# A helical minibinder against a DNA alkylation repair protein

This site asks a binder to cover nonpolar side chains while satisfying the many acidic groups scattered among them. It is a mostly helical surface of a DNA alkylation repair protein from the Bacteroidota/Chlorobiota group.

Target sequence: MDIKEQLKDIKTQLRLSMNGAVSQSMREKGLVYKLNFGVEIPRIKMIAEGYEKNHDLAQALWKEDIRECKIMAAMLQPVDTFYPEIADIWVESIRNIEIAELTCMNLFQHLPYAPAKSFHWMADEQEYVQTCGFLTAARLLMKKGDMTERASGELLDQALCAVHSESYHVRNAALLAIRKYMQHNEEHAFRVCRMVEGMADSTVEAEQMLYNMVKEEVENK

Starting binder: MSDDDEAYLRQIAEMQRYLAELTRSGRYTFVELYRALRREFPDADKDVAYEAAMQWVDANGSRSGR

The two are predicted to dock like this:
Amino acid sequence: MDIKEQLKDIKTQLRLSMNGAVSQSMREKGLVYKLNFGVEIPRIKMIAEGYEKNHDLAQALWKEDIRECKIMAAMLQPVDTFYPEIADIWVESIRNIEIAELTCMNLFQHLPYAPAKSFHWMADEQEYVQTCGFLTAARLLMKKGDMTERASGELLDQALCAVHSESYHVRNAALLAIRKYMQHNEEHAFRVCRMVEGMADSTVEAEQMLYNMVKEEVENK
Amino acid sequence: MSDDDEAYLRQIAEMQRYLAELTRSGRYTFVELYRALRREFPDADKDVAYEAAMQWVDANGSRSGR
């Protein structure tokens, strides 16, 4: 079955699985898509399992301005054919938080170059590029592995800037990355505690939120 | 040294000169320096701009966390 036939088959299955109530709920929460069939993630995953991972298919899906196609694109893109330049193109086209989260979860975190890209993306001025940088870093921190002192410093420095962002999504992603950094090991948790010691009585909202999150993380161990 | 290595070093030096000019009037965070390089050198490799800002901060310091 060629790519065009596979894409047509996928779109048919998505239309047959439409859920207008779910689609409407997403619009009410501010999730903006040109076309949203309201298909729930477990069903999208089930449909995706009927196809082999393939760059040409994933690229065709990503080009569709349809929620479910973009989600499936990240599920079906092979890691070994997703070059760094392609990753930059995809991340720069992301326009909402759901696609940012799911693409980081299903694709970006699995890339062998994800650590380097996450740092470059979290410094980017584009809202969803920066968000994906922190979300990808958070995913990588949930995994086992050592982190260099330099990488720790880069993450915390950029996250400290990002918690002041005008973008709600950037602020939340930065906070999540700090939380996952603390959860990664005890040394990391201690470092963050030292970093925020001076913020307990801050009048700056971002510092209050960060301090409270850190306090909660320590107390809920 | 290869021609690619020489071009890389020239581009780093050019970016460093720009950051030297930019920082005469104040201190900036790493992210502000990186984004300034991206705006001034929009056709340059993002990896090069990132490295140039990082080298600048290593040598000259930055405004922390804001």
């Amino acid at each position: 079955m060629d790519i065009k036939e596979q894409l047509k088959d996928i779109k048919t299955q998505l239309r047959l699985s439409m859920n207008g109530a779910v689609s409407q709920s997403m619009r009410e929460k501010g999730l903006v898509y040109k076309l949203n069939f309201g298909v729930e993630i477990p069903r999208i995953k089930m449909i995706a399992e009927g196809y082999e991972k393939n760059h040409d298919l994933a690229q065709a899906l990503w080009k569709e301005d349809i929620r479910e196609c973009k989600i499936m694109a990240a599920m079906l893109q092979p890691v070994d054919t997703f070059y760094p330049e392609i990753a930059d193109i995809w991340v720069e086209s992301i326009r909402n938080i759901e696609i940012a989260e799911l693409t980081c979860m299903n694709l970006f975190q699995h890339l062998p170059y994800a650590p380097a890209k996450s740092f470059h993306w979290m410094a980017d001025e584009q809202e969803y590029v920066q968000t994906c940088g922190f979300l990808t870093a958070a995913r990588l921190l949930m995994k086992k592995g050592d982190m260099t002192e330099r990488a720790s410093g880069e993450l915390l420095d950029q996250a400290l800037c990002a918690v002041h962002s005008e973008s709600y999504h950037v602020r939340n992603a930065a906070l999540l990355a700090i939380r996952k950094y603390m959860q990664h090991n005890e040394e990391h948790a201690f470092r963050v505690c030292r970093m925020v010691e001076g913020m307990a009585d801050s009048t700056v909202e971002a510092e209050q939120m960060l301090y409270n999150m850190v306090k909660e993380e320590v107390e809920n161990k | 040294m290869s021609d690619d290595d020489e071009a890389y070093l020239r581009q780093i030096a050019e970016m460093q000169r720009y950051l030297a000019e930019l920082t005469r009037s104040g201190r900036y965070t790493f992210v502000e320096l990186y984004r300034a390089l991206r705006r001034e050198f929009p056709d340059a490799d993002k990896d090069v701009a990132y490295e140039a800002a990082m080298q600048w901060v290593d040598a000259n310091g930055s405004r922390s966390g804001r």

All structures and binding outcomes here come from computed predictions, with nothing measured. Each candidate was made from, and compared with, the best binder so far, called the template.

## The binder helices and flanking loops

Y50F, in helix 3, reduced predicted binding. Binder Y50 had rested against target F119 and H120 and hydrogen-bonded to E154 and Q158. Without the hydroxyl the binder could not be placed reliably, suggesting that this template depended on those bonds.

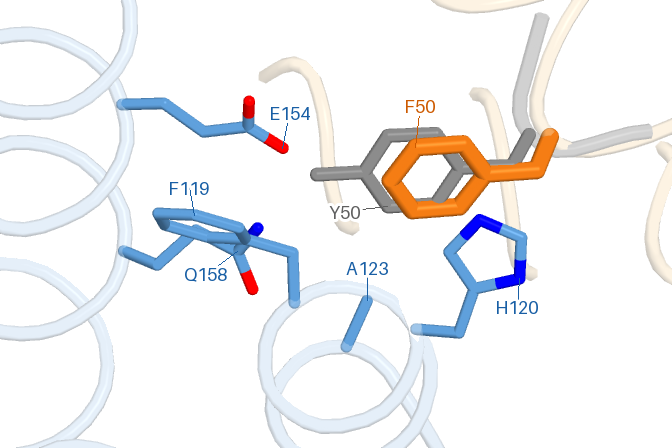
Y50F, with the old side chain gray, the new one orange, and target F119, H120, A123, E154 and Q158 blue. Here and below, any dashes link polar atoms that lie close in one sampled model; the text goes by what most predictions agree on, which may be fewer bonds.

T29A, in the loop before helix 2, was predicted to be advantageous and joined the template. Threonine had packed against target C161, which alanine only grazed, so the contacts do not explain the gain.

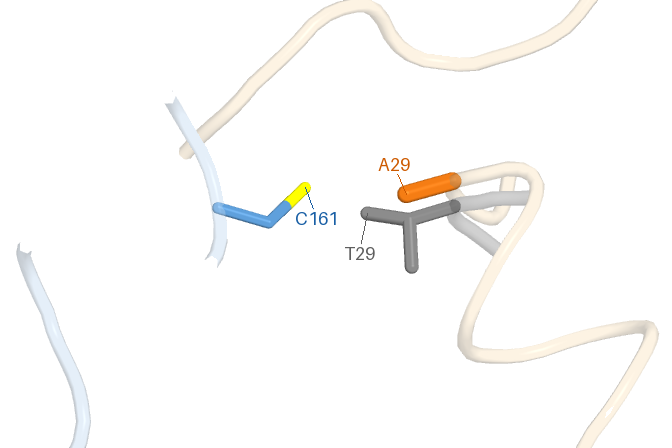
T29A beside target C161.

Y50E made predicted binding much weaker. No dependable pose emerged. The change removed the ring from target F119 and H120, and probably put a negative charge near E154.

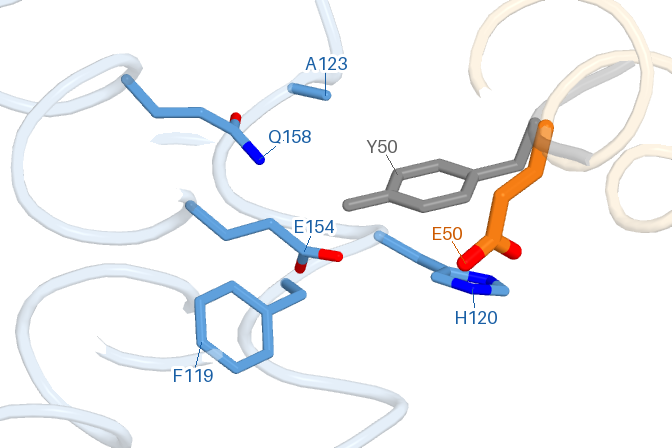
Y50E laid onto the earlier pose, near target F119, H120, E154 and Q158.

S64T, in the C-terminal tail, left predicted binding unchanged and was not kept. Serine had skimmed target D157, whereas threonine, with its added methyl, lay against L160 to no evident benefit.

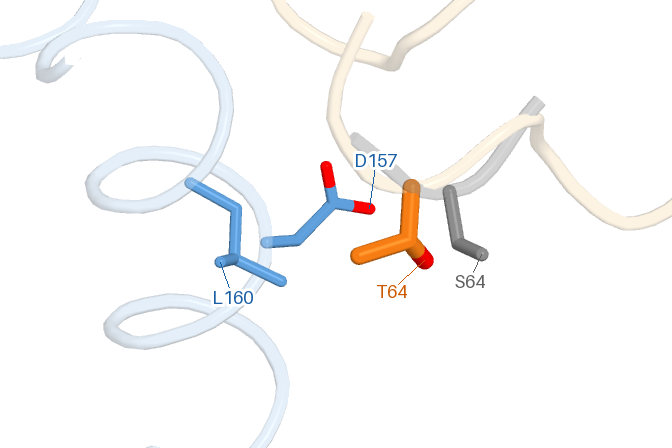
S64T with target D157 and L160.

Y34L, in helix 2, was predicted to be highly damaging. Tyrosine had covered target A123, and with leucine the model found no convincing complex. A broad ring may cover so small a residue better than a branched chain does.

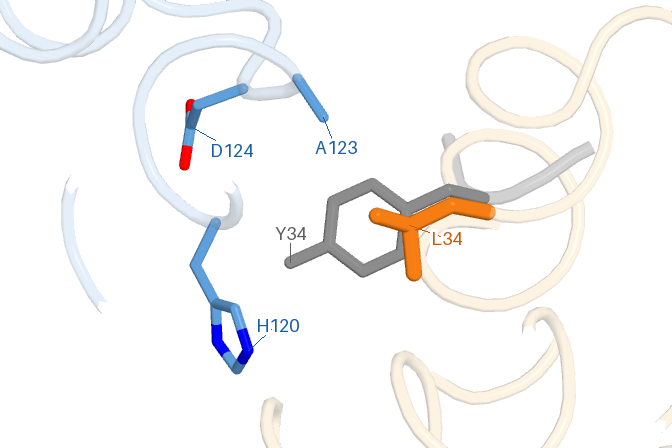
Y34L with target H120, A123 and D124.

The candidate Y50L/D58W was far less likely to bind, by the model. Helix 3 gave up both its tyrosine contacts and its salt bridge to target R150, and the pose became uncertain. Either change could be responsible.

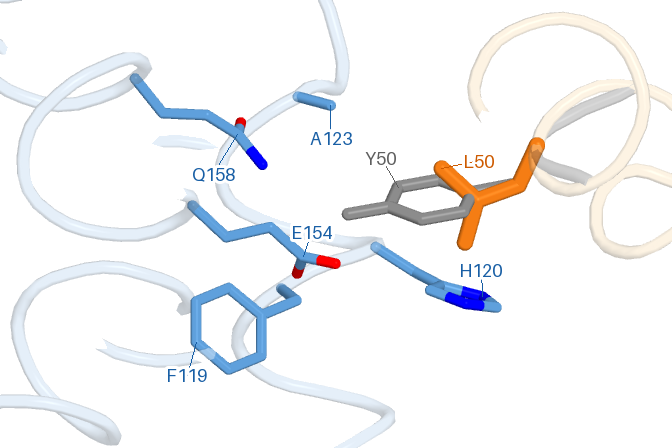
Y50L laid onto the earlier pose, near target F119, H120, E154 and Q158.

V31K/R66H was expected to reduce affinity sharply. Binder V31 in helix 2 had nestled among target A123, Q158 and C161, while the binder's terminal R66 had no regular partner. Burying a lysine is a plausible cause, but the changes came together and gave no reliable structure.

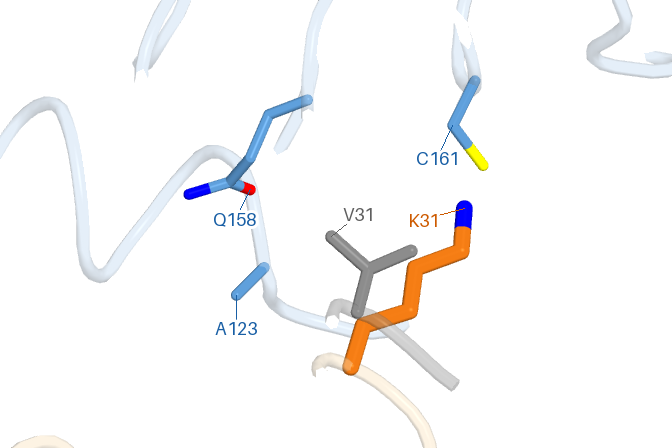
V31K among target A123, Q158 and C161.

With R35E, in helix 2, predicted binding was greatly reduced. Arginine had hydrogen-bonded to target Q130 and the backbone of A123 and D124, while lying against E125. Glutamate yielded no trustworthy pose, perhaps because it cannot donate those bonds and faces acidic neighbours.

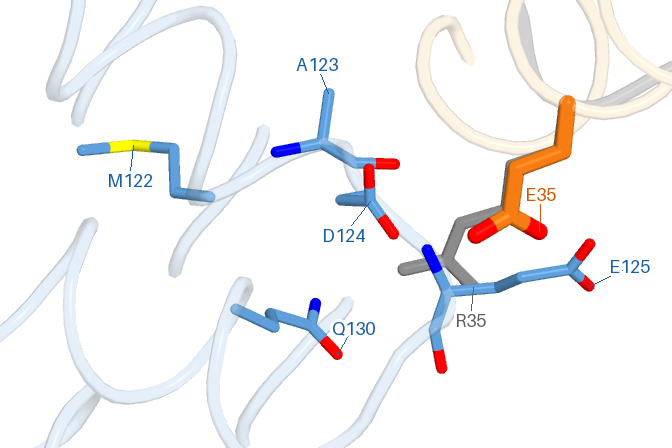
R35E laid onto the earlier pose, near target A123, D124, E125 and Q130.

## The C-terminus and the surface around target L160 and C161

M54R/R66Y improved predicted binding and became the template. Where the terminal arginine had found no steady partner, tyrosine settled on target L156, L160 and M195, a nonpolar patch suited to a ring. In helix 3, R54 kept methionine's packing against target R150 and E154, despite sharing R150's charge.

Elsewhere, binder F30 gained a backbone hydrogen bond to target D157, and binder Y50 reached target A123 and the F119 backbone. Binder V31 left target Q158, and binder R38 lost its salt bridge to target D124. This candidate alone could not apportion the credit.

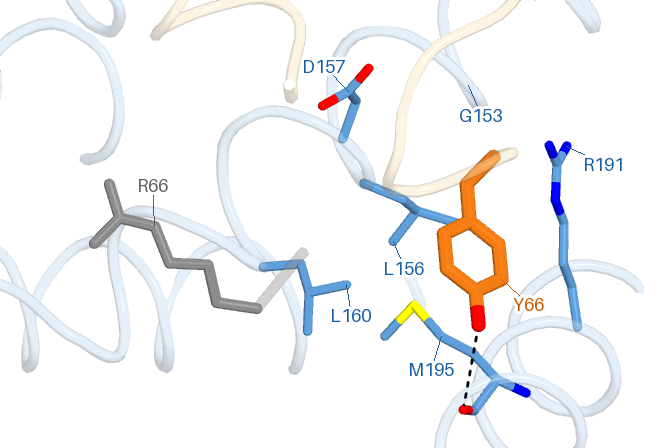
R66Y with the old binder laid onto the new pose, near target L156, L160 and M195.

Y66N weakened predicted binding. The small polar amide held no lasting contact, and several of the preceding shifts reversed. Since binder R54 was still present, the result points to a contribution from the tyrosine itself.

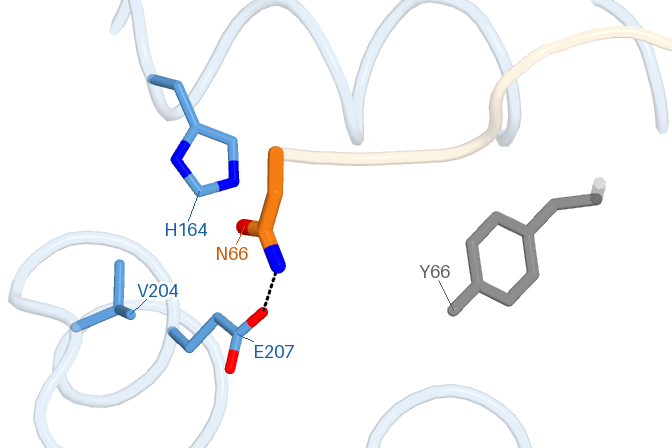
Y66N with the old binder laid onto the new pose, showing target H164, V204 and E207.

V31Y was predicted to be severely damaging. The ring still met target A123 and C161, but binder F30 lost its bond to target D157, and binder Y50 lost its hold on target A123 and the F119 backbone. New contacts, including a salt bridge from binder R54 to target D157, did not compensate. The extra bulk probably shifted the helices.

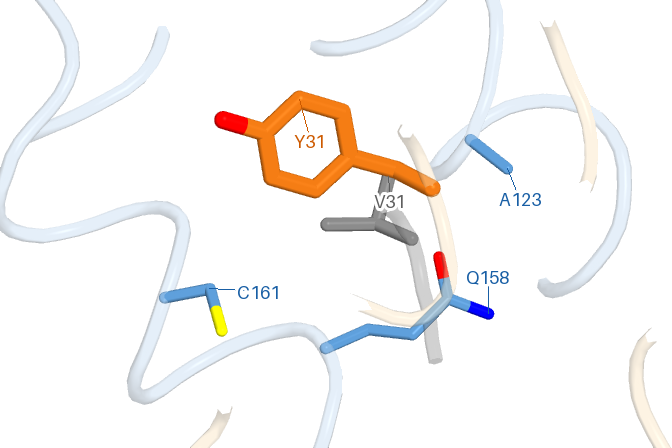
V31Y among target A123, Q158 and C161.

By the model, Y66Q made the design less likely to bind. Glutamine only brushed target L160 and M195, and the rest of the interface shifted as it had with asparagine. Neither amide seemed able to replace the ring's nonpolar surface.

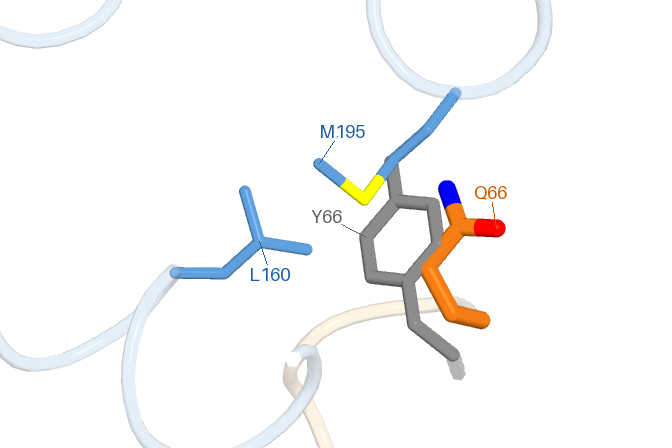
Y66Q with the old binder laid onto the new pose, near target L160 and M195.

## The helical face around target F119 and A123

Y50F, tried on the template carrying T29A/M54R/R66Y, was predicted to be tolerated but was not adopted. Phenylalanine lost the hydrogen bonds to target F119, E154 and Q158, yet stayed against F119, H120 and A123. Support gained elsewhere, perhaps from the tail, may have made the hydroxyl dispensable.

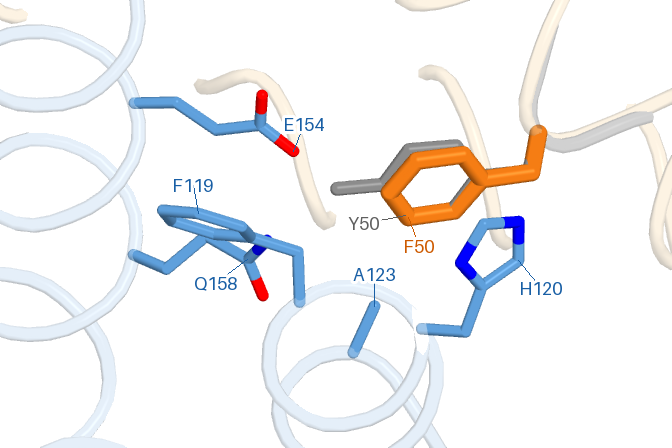
Y50F with target F119, H120, A123, E154 and Q158.

Predicted binding was far weaker with Y50T/S64W. Threonine made only a hydrogen bond to target H120, while tryptophan traded serine's bond to target D157 for wider packing across D157, L160 and C161. Helix 2 contacts rearranged, and binder K46 lost its salt bridge to target E92. Loss of the ring would fit the other position 50 results, though the tryptophan may share the blame.

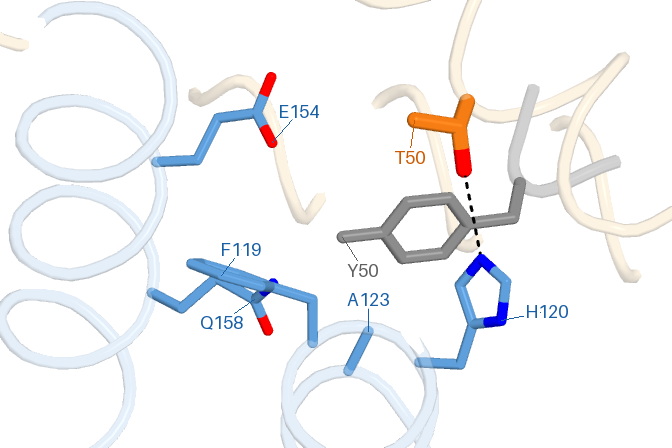
Y50T with target F119, H120, A123, E154 and Q158.

F30T/R35M, both in helix 2, left predicted binding about the same, and the template stayed. The pose differed, however. The old residues had engaged target D157, Q158 and A123 through E125, whereas threonine bonded to target N172 and methionine leaned on E216. The tie therefore says little about these changes at the original site.

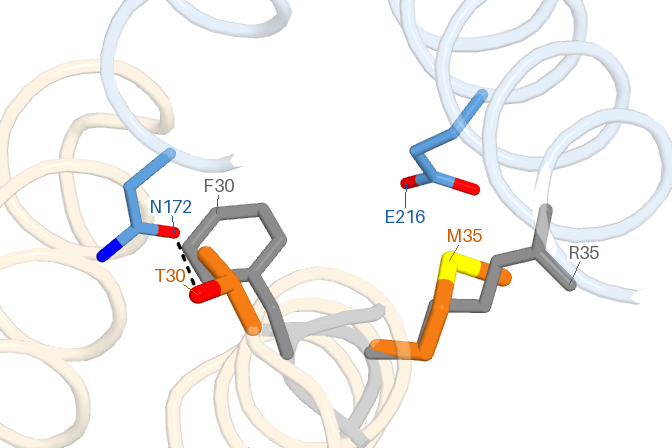
F30T/R35M with the old binder laid onto the new pose, near target N172 and E216.

## The charged stretch from target R150 to D157

S64T, on the current template, was expected to enhance affinity and was carried forward. Threonine kept serine's hydrogen bond and packing at target D157 and added L160, although bonds from binder F30 to target D157 and from binder Y50 to target F119 disappeared. The same change had been neutral earlier, so binder Y66 may have positioned the tail where the methyl was useful.

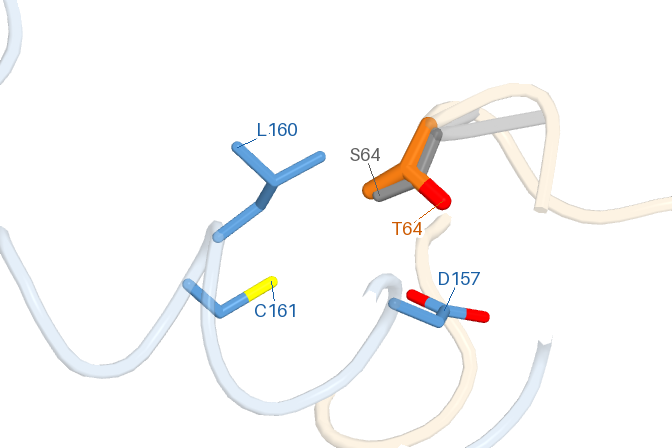
S64T with target D157, L160 and C161.

D58N, in helix 3, made no appreciable difference to predicted binding and was set aside. The salt bridge to target R150 dwindled to a glancing contact, and binder R54 lost its packing there and its packing and salt bridge at target E154. These charge pairs apparently contributed little overall.

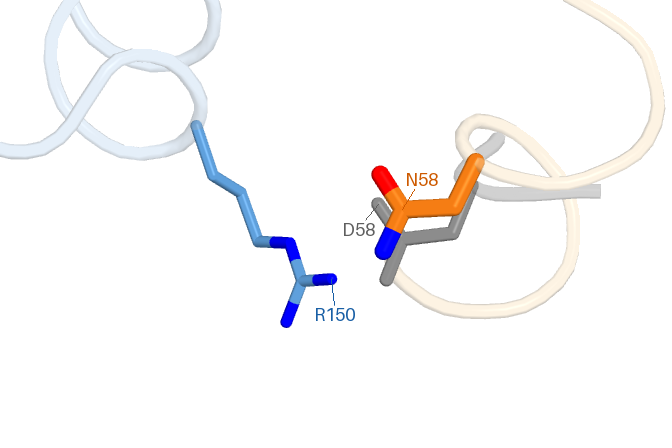
D58N beside target R150.

F30T/R54S was predicted to be tolerated, without displacing the template. Threonine exchanged phenylalanine's packing at target Q158 for hydrogen bonds to D157. Serine replaced arginine's contacts with a hydrogen bond to target R150, and binder D47 gained a salt bridge to target K117. Gains and losses may have cancelled.

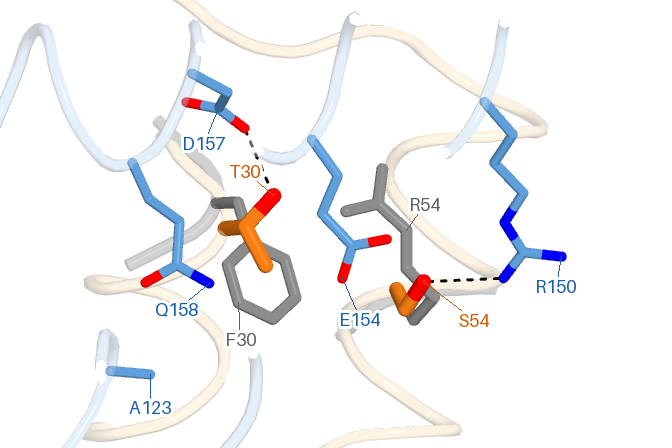
F30T/R54S with target R150, E154, D157 and Q158.

## The whole interface

The best design was T29A/M54R/S64T/R66Y, with a confidently modelled interface and far stronger predicted binding than the start.

Final binder: MSDDDEAYLRQIAEMQRYLAELTRSGRYAFVELYRALRREFPDADKDVAYEAARQWVDANGSRTGY

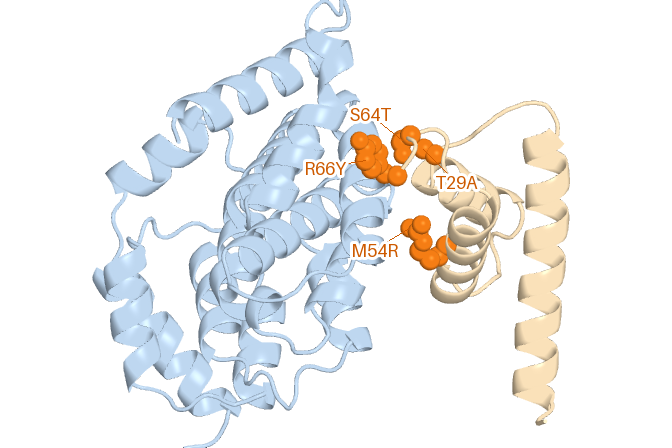
The final complex, with the target pale blue, the binder pale orange, and side chains that differ from the start as orange spheres.

The predictions favor an aromatic ring at binder position 50 against target F119 and H120. Tyrosine is the safer choice, since phenylalanine sufficed only in an improved template. On helix 2 they favor compact, nonpolar V31 and aromatic Y34 around target A123, with binder R35 donating hydrogen bonds to the backbone of target A123 and D124.

In the tail, they favor tyrosine at 66 over target L156, L160 and M195. Alongside it, threonine at 64 can serve both target D157 and L160. Binder positions 30, 54 and 58 appear more forgiving, although 30 and 54 were varied only in combinations.

By the model, the things to avoid are losing the ring at 34 or 50, an acid at 35, bulk and probably charge at 31, and polar amides at 66.